# Side-chain changes in a minibinder against a flavodoxin domain-containing protein

The target was a flavodoxin domain-containing protein from Bacillota.

Target sequence: MSRVIIYKSKTGHTERYARMLSKELNIPCYSYNDAKVSENDEIIFLSYIYAYKIMGLSKILKRYKVKVIIAVGALAYSKDYLNTLKDANNIKLPFFYLRGGIDYSKLNFFFRKFLPVIGKGIAKDDKELLNLFKNGGDFVTKDNLNEVLNYLK

Starting binder sequence: MRRVRRKRRLLLLFQRRVEEFLVERRARGKSEEEIEEELRRYASSLADKLGLTAKDIAQLFAV

Predicted structure:
């Protein structure tokens, strides 16, 4: 039973979920760039979203037996958002979304300095989005894994 | 889906145009406070023109 977790993370939220999942399932996890994984292993893939794209997905699907796809992003979950991501990434496998966050201390200069300003101009009437753009947030929690764990156990 | 592919292209265009705007304003010697206010107006107007919502713009945060 060679199940392994591969994760691709930018600012750490995706990695935290991967390590939590690894501990709960008692299986190894590897960073996308350092994966020591055979083509016969069954892959649980976690990755971040950028511009509606799940990063690294098309490449990993070509190479490995991916069984589950987990996207991590900054927005609150909604059914519509999940379906948008499914369509945008042509997903035909079991698919889950986990809310990560925004950690401004780990963003590059452009995002850290100016994106809060941009967000204030655009998210005027949506108080939750305004706060997210202004202050960031950290929504990583073990409880968010409950649906994923029920599926995988 | 064709709609989300177009939206993704518009998001990447939005990011490029805002980055270019910042470079141009800094090259003119504008203060940080001046740039901040101008950027807010520019980005809001550009997002409206491209049909991008705040939730769309949030897709630019890579986590």
């Amino acid at each position: 039973m060679s199940r392994v977790i591969i994760y691709k993370s930018k600012t750490g939220h995706t990695e935290r979920y991967a390590r939590m999942l690894s501990k709960e399932l008692n299986i190894p996890c590897y960073s996308y760039n350092d994966a020591k994984v055979s083509e016969n292993d069954e892959i649980i893939f976690l990755s971040y979203i950028y511009a509606y794209k799940i990063m690294g997905l098309s490449k990993i699907l070509k190479r490995y037996k991916v069984k589950v796809i987990i996207a991590v992003g900054a927005l609150a979950y909604s059914k519509d958002y999940l379906n948008t991501l499914k369509d945008a990434n042509n997903i035909k496998l079991p698919f889950f979304y986990l809310r990560g966050g925004i950690d401004y201390s780990k963003l590059n200069f452009f995002f850290r300095k100016f994106l809060p300003v941009i967000g204030k101009g655009i998210a005027k009437d949506d108080k939750e989005l305004l706060n997210l753009f202004k202050n960031g947030g950290d929504f990583v929690t073990k409880d968010n894994l409950n649906e994923v764990l029920n599926y995988l156990k | 889906m064709r709609r989300v592919r177009r939206k993704r292209r518009l998001l990447l265009l939005f990011q490029r145009r805002v980055e270019e705007f910042l470079v141009e304003r800094r090259a003119r010697g504008k203060s940080e406070e001046e740039i901040e206010e101008e950027l807010r107006r520019y980005a809001s107007s550009l997002a409206d023109k491209l049909g991008l919502t705040a939730k769309d713009i949030a897709q630019l945060f890579a986590v």

All structures and effects on binding described here came from computed models of the complex, not from measurements.

## Mutant 1

Q15E+L22M+K55R was predicted to leave binding about where it started. In the binder's first helix, Glu15 kept the glutamine's hydrogen bond to target Tyr50 but lost target Phe110, which Met22 picked up while retaining the leucine's contact with target Phe114. In the third helix, Lys55 had touched target Leu75 and Leu129, whereas arginine reached only Leu129. The starting sequence remained the working design.

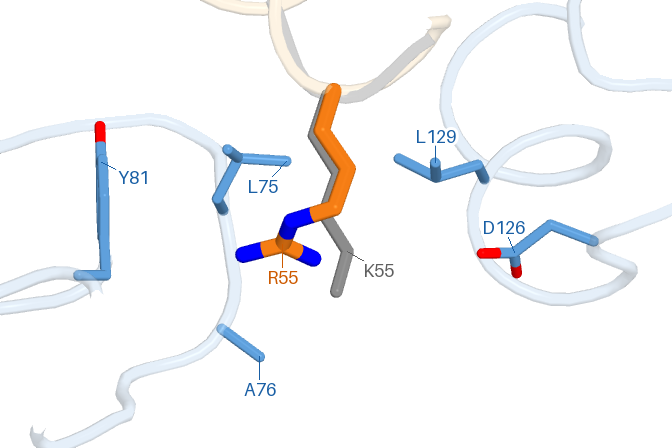
K55R near target Leu75 and Leu129, with the old side chain in gray, the new one in orange and target residues in blue. The close-ups each come from a single predicted structure, whose polar contacts are dashed; the discussion ignores those that don't recur across predictions.

## Mutant 2

E36G+K55R+A58I was predicted to strengthen binding and became the working design. In the third helix, Ala58 had touched target Leu75 and Phe133; isoleucine kept both and added Ile102 and Leu132. Arg55 had the same partners as the lysine, while Gly36 in the second helix only grazed target Val117, where the glutamate had rested. Better filling of a hydrophobic pocket by Ile58 is a plausible explanation, although that change was not tested alone.

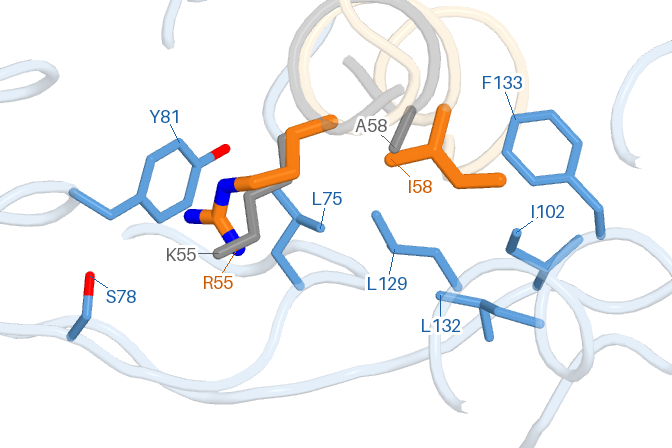
A58I and K55R among target Leu75, Ile102, Leu129, Leu132 and Phe133.

## Mutant 3

With R8H+F14W+E19H+E32D, predicted binding hardly moved. His8 retained the arginine's contacts with target Ala51 and Lys53 and added a hydrogen bond to the Ala51 backbone. Trp14 reached target Ile118 and Ile122, where phenylalanine had lacked a steady partner, and His19 added target Phe110. Asp32 preserved the salt bridge to target Lys113. The extra contacts brought no clear benefit, and the changes were set aside.

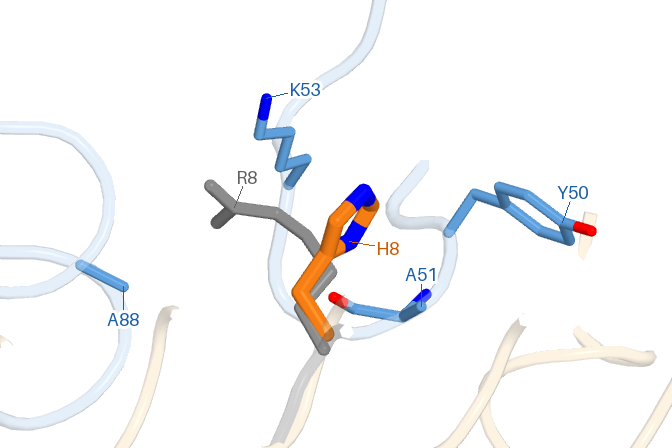
R8H beside target Tyr50, Ala51 and Lys53.

## Mutant 4

L10A+L12Q+V63L made no appreciable difference to predicted binding and was not kept. Binder position 10 had no steady target contact with either residue, and Gln12 only brushed target Tyr50, against which leucine had packed. At the binder's C-terminus, Leu63 behaved like valine, lying against target Lys10, Tyr48 and Tyr50 with its backbone hydrogen-bonded to Thr11.

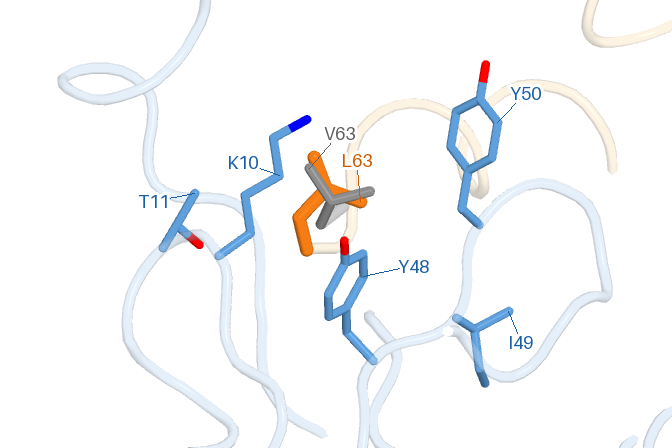
V63L near target Lys10, Thr11, Tyr48 and Tyr50.

## Mutant 5

L11H+A62E was predicted to weaken binding greatly. His11 touched target Ala51 and Tyr52, as leucine had. In the binder's tail, Ala62 had fitted against target Ala74 and Ile102; glutamate instead met Gly73 and Ala74 and hydrogen-bonded to Tyr81. Binder Gln59 also lost its bond to the backbone of target Tyr52. Burying a charge may have cost more than the new bond repaid, though the more polar residue at position 11 could also have hurt. Both changes were dropped.

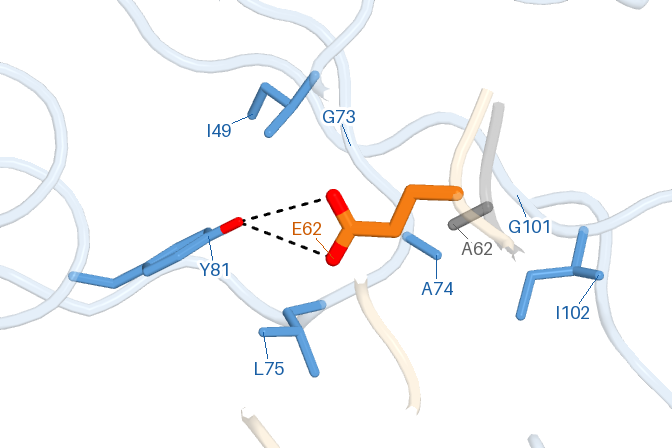
A62E among target Gly73, Ala74, Tyr81 and Ile102.

## Mutant 6

The prediction for L12Q+L22Y+E32D+L39V was essentially level with the working design, which stayed in place. Tyr22 extended beyond target Phe114 to Phe109 and Phe110, and Val39 added Phe110 to the leucine's partners, target Phe114 and Ile118. Gln12 stayed against target Tyr50, while Asp32 touched target Lys113 without the salt bridge. Gains in aromatic packing may have been offset by losses nearby.

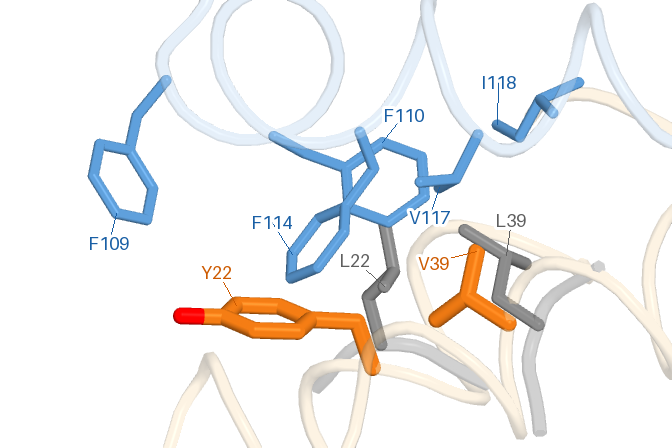
L39V and L22Y near target Phe109, Phe110, Phe114 and Ile118.

## Mutant 7

For L12W+G36V, the models predicted weaker binding, and neither change was kept. Trp12 lay on target Tyr50 just as leucine had, and Val36 made a firmer contact with target Val117 than glycine did. Both side chains grew, but the contacts offered no clear reason for the decline.

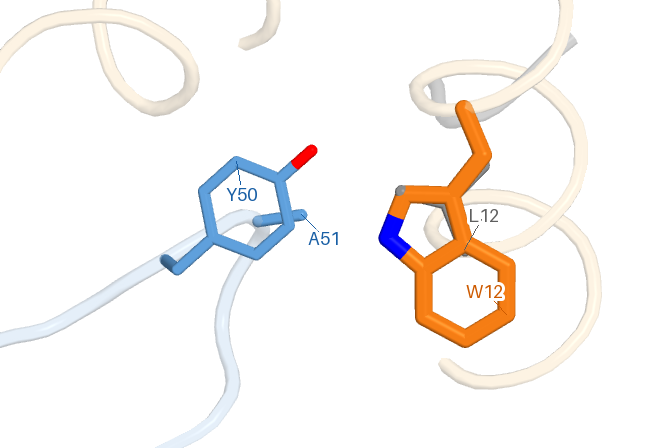
L12W beside target Tyr50 and Ala51.

## Mutant 8

R8V+L11Y+E32Y+V63W was predicted to weaken binding sharply. Tyr32 spread onto target Phe109 and Phe110 but gave up the glutamate's salt bridge to Lys113. Val8 exchanged target Lys53 for Tyr52, and Trp63 kept the valine's contacts. Tyr11 gained a hydrogen bond to target Tyr52, while binder Gln59 lost its bond to that residue's backbone. Disturbance around Tyr52 and the missing charge are both possible causes. The mutant was discarded.

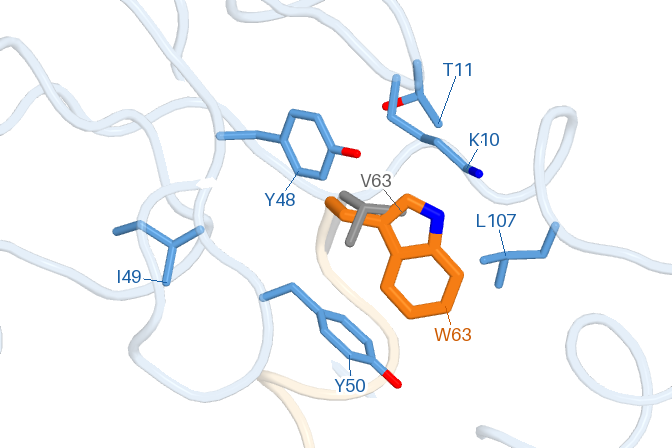
V63W near target Lys10, Thr11, Tyr48 and Tyr50.

## Mutant 9

Combining R8H+L22M+E32D+V63L was predicted to strengthen binding, and this became the working design. His8 added a hydrogen bond to the backbone of target Ala51. Where Leu22 had touched only target Phe114, the flexible methionine also reached Phe110 and Phe111. Asp32 held the salt bridge to target Lys113, and Leu63 gained a backbone-to-backbone hydrogen bond with target Thr11. Each change had already appeared in a neutral mutant, suggesting that small gains added up here or had been masked by other changes before.

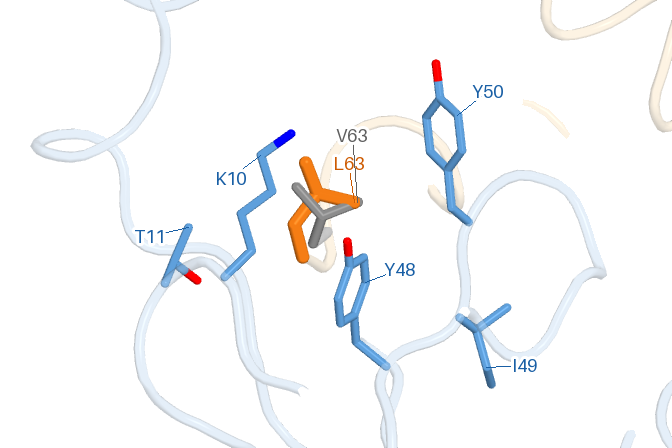
V63L with target Lys10, Thr11, Tyr48, Ile49 and Tyr50.

## Mutant 10

Much weaker binding was predicted for L11F+L12F+D32L+Q59N, so it was dropped. The phenylalanines kept the leucines' partners, target Tyr50, Ala51 and Tyr52, but Leu32 could not form the salt bridge to target Lys113. In the third helix, Asn59 preserved most of the glutamine's interactions yet missed the hydrogen bond to the backbone of target Tyr52, perhaps because it is one carbon shorter. Either loss, or the added bulk at position 11, could have contributed.

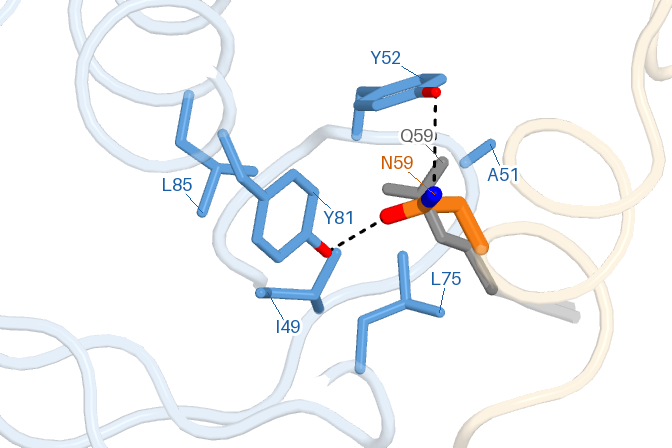
Q59N among target Ala51, Tyr52, Leu75 and Tyr81.

## Mutant 11

R55F+F61W left predicted binding much the same and was not adopted. Phe55 kept target Leu75 and traded Leu129 for Tyr81. In the binder's tail, Trp61 retained target Leu107, Phe111 and Leu115 while exchanging Ile102 for Phe133. This hydrophobic pocket appeared able to accept a larger aromatic ring.

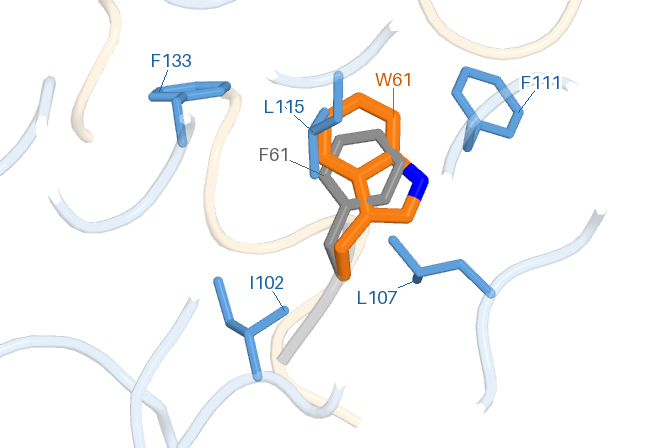
F61W among target Ile102, Leu107, Phe111, Leu115 and Phe133.

## Mutant 12

V4M+Q15E+L60V+L63H had little predicted effect on binding. Met4 still touched target Tyr52 and Ala88, Glu15 kept the hydrogen bond to target Tyr50, and Val60 stayed against that same ring. His63 matched the leucine's packing but lost the backbone-to-backbone bond with target Thr11. With most partners preserved, these substitutions seemed tolerable, and the working design was unchanged.

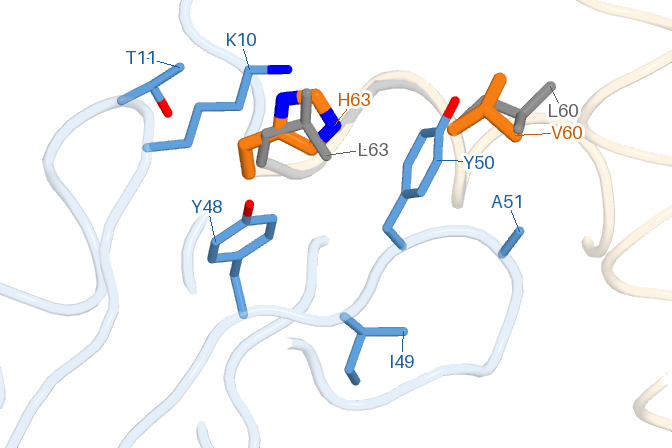
L63H and L60V near target Lys10, Thr11, Tyr48 and Tyr50.

## Mutant 13

D56H+A62L was predicted to weaken binding and was rejected. In the third helix, His56 still touched target Tyr52 but lacked the aspartate's hydrogen bond, and binder Gln59 lost a bond to that tyrosine too. Leu62 added target Ile49 to the alanine's contacts with Gly73 and Ala74. The cost may have come from the lost bonds or from crowding at position 62, where glutamate had also accompanied a decline.

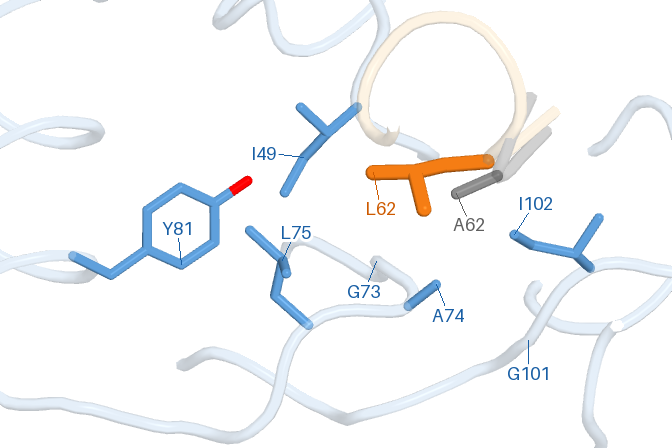
A62L beside target Ile49, Gly73 and Ala74.

## Mutant 14

Predicted binding fell with F14L+D32F+L63M. Leu14 lost the phenylalanine's faint contact with target Ile118, and Phe32 gained target Phe109 but lost the salt bridge to Lys113. Met63 shifted away from target Lys10 and Tyr50 toward Val72, Gly73, Ala74 and Gly101, making new backbone bonds around Thr11. Whatever the rearranged tail offered, it apparently did not offset the other changes, and the working design stood.

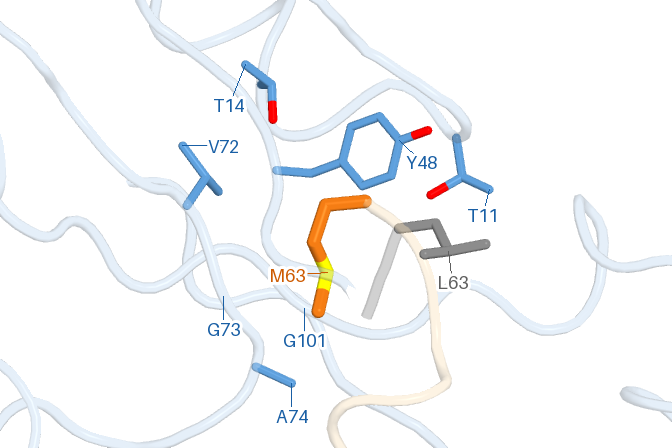
L63M among target Thr11, Tyr48, Val72, Gly73, Ala74 and Gly101.

## Mutant 15

L39A+A54L+D56Q+F61D was predicted to weaken binding severely and was discarded. The binder could not be placed reliably, so only the old contacts are informative. Phe61 had nestled among target Ile102, Leu107, Phe111 and Leu115, probably a poor environment for a charged aspartate. Leu39 had covered target Phe114, Val117 and Ile118, Ala54 had sat against target Ile122 and Ala123, and Asp56 had bonded to target Tyr52. Several sites may therefore have suffered at once.

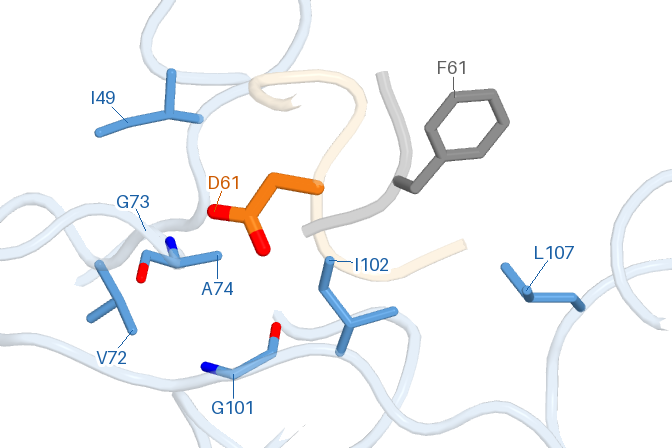
F61D laid onto the working design's pose, near target Ile49, Val72, Ile102 and Leu107.

## Mutant 16

The models indicated that V18I+V23I+R40Q+F61M would weaken binding, so it was not carried forward. Although larger than the valines, Ile18 lost target Phe111 and only skimmed Ile118, and Ile23 lost target Phe110. Gln40 kept target Lys120 and added Val117, while Met61 stayed in the phenylalanine's pocket without reaching target Leu107. Thinner hydrophobic packing is a reasonable reading of the result.

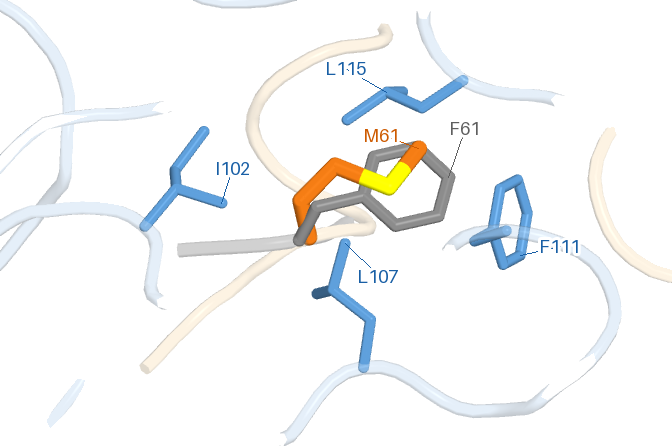
F61M among target Ile102, Leu107, Phe111 and Leu115.

## Mutant 17

Stronger binding was predicted for R26H+L39V, which became the working design. His26 in the first helix kept target Phe110 but released Phe109; Val39 in the second kept target Phe114 and Ile118 but released Val117. Meanwhile, binder Phe14 reached target Ile122 and binder Met22 reached target Ile118. The smaller side chains may have let the helices settle differently. However, L39V had also appeared in the neutral mutant 6, and neither change can be credited alone.

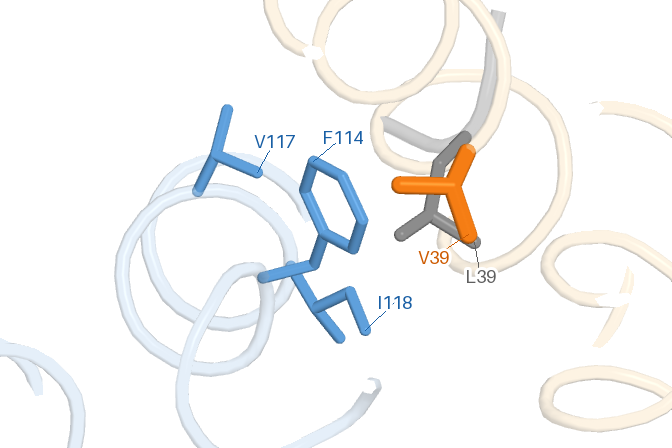
L39V beside target Phe114, Val117 and Ile118.

## Mutant 18

F14W+Q15E+S44K produced no real shift in predicted binding. Trp14 moved from target Ile122 to Phe111 and Ile118, and Glu15 again preserved the hydrogen bond to target Tyr50. In the second helix, Lys44 touched target Gly121 but lacked the serine's bond to its backbone. None of the changes was retained.

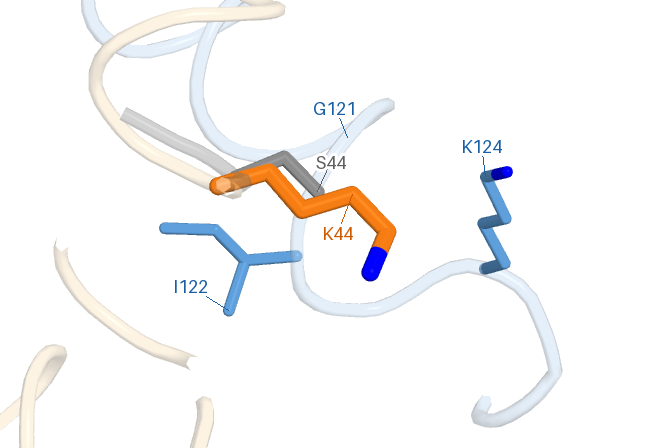
S44K near target Gly121, Ile122 and Lys124.

## Mutant 19

V4I+L11S+E19I+L60E was predicted to weaken binding by a wide margin and was dropped. Ile4 left target Tyr52 and Ala88 for Thr84, and Ser11 lost the leucine's hold on target Ala51 and Tyr52. Glu60 bonded to the backbone of target Ala51 but no longer covered Tyr50. The hydrogen bonds from binder positions 15 and 19 to target Tyr50 and Asn108, respectively, also disappeared. Loss of packing around the target's tyrosines probably contributed.

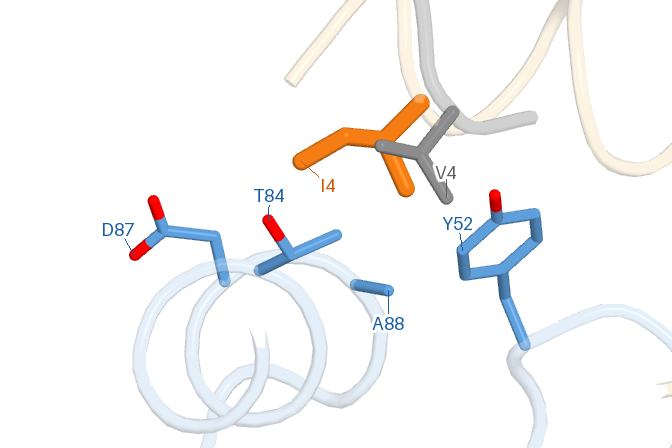
V4I near target Tyr52, Thr84, Asp87 and Ala88.

## The best design and what the target wants

Mutant 17 was the best design overall, with far stronger predicted binding than the start. It carried R8H+L22M+R26H+E32D+E36G+L39V+K55R+A58I+V63L, accumulated through mutants 2, 9 and 17.

Final binder sequence: MRRVRRKHRLLLLFQRRVEEFMVERHARGKSDEEIGEEVRRYASSLADKLGLTARDIIQLFAL

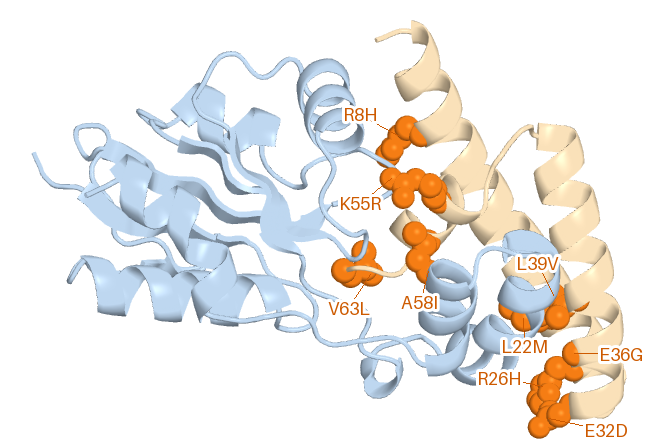
The final complex, with the target in pale blue, the binder in pale orange and side chains that differ from the start as orange spheres.

Because changes always came in groups, preferences at single positions are inferences. The predictions favored well-fitted hydrophobic side chains on the target's nonpolar surface. Binder Ile58 suited the pocket of target Leu75, Ile102, Leu132 and Phe133, and an aromatic residue at binder position 61 suited the one lined by target Leu107, Phe111 and Leu115. Binder Met22 and Val39 covered the target helix bearing Phe114 and Ile118.

Around target Tyr50, Ala51 and Tyr52, the models favored packing from binder Leu11 and an aliphatic residue at position 60, together with hydrogen bonds from binder His8, Asp56, Gln59 and either glutamine or glutamate at position 15. They also favored an acidic residue at binder position 32, facing target Lys113, and a tail with a small Ala62 followed by Leu63, whose backbone bonded to target Thr11.

The predictions argued against replacing binder Leu11, enlarging Ala62, putting a hydrophobic residue at position 32, removing the ring at position 61, or disturbing the hydrogen bonds of Asp56 and Gln59. Extra contacts alone were a poor guide: the mutants predicted to bind more strongly adjusted their packing while preserving these features.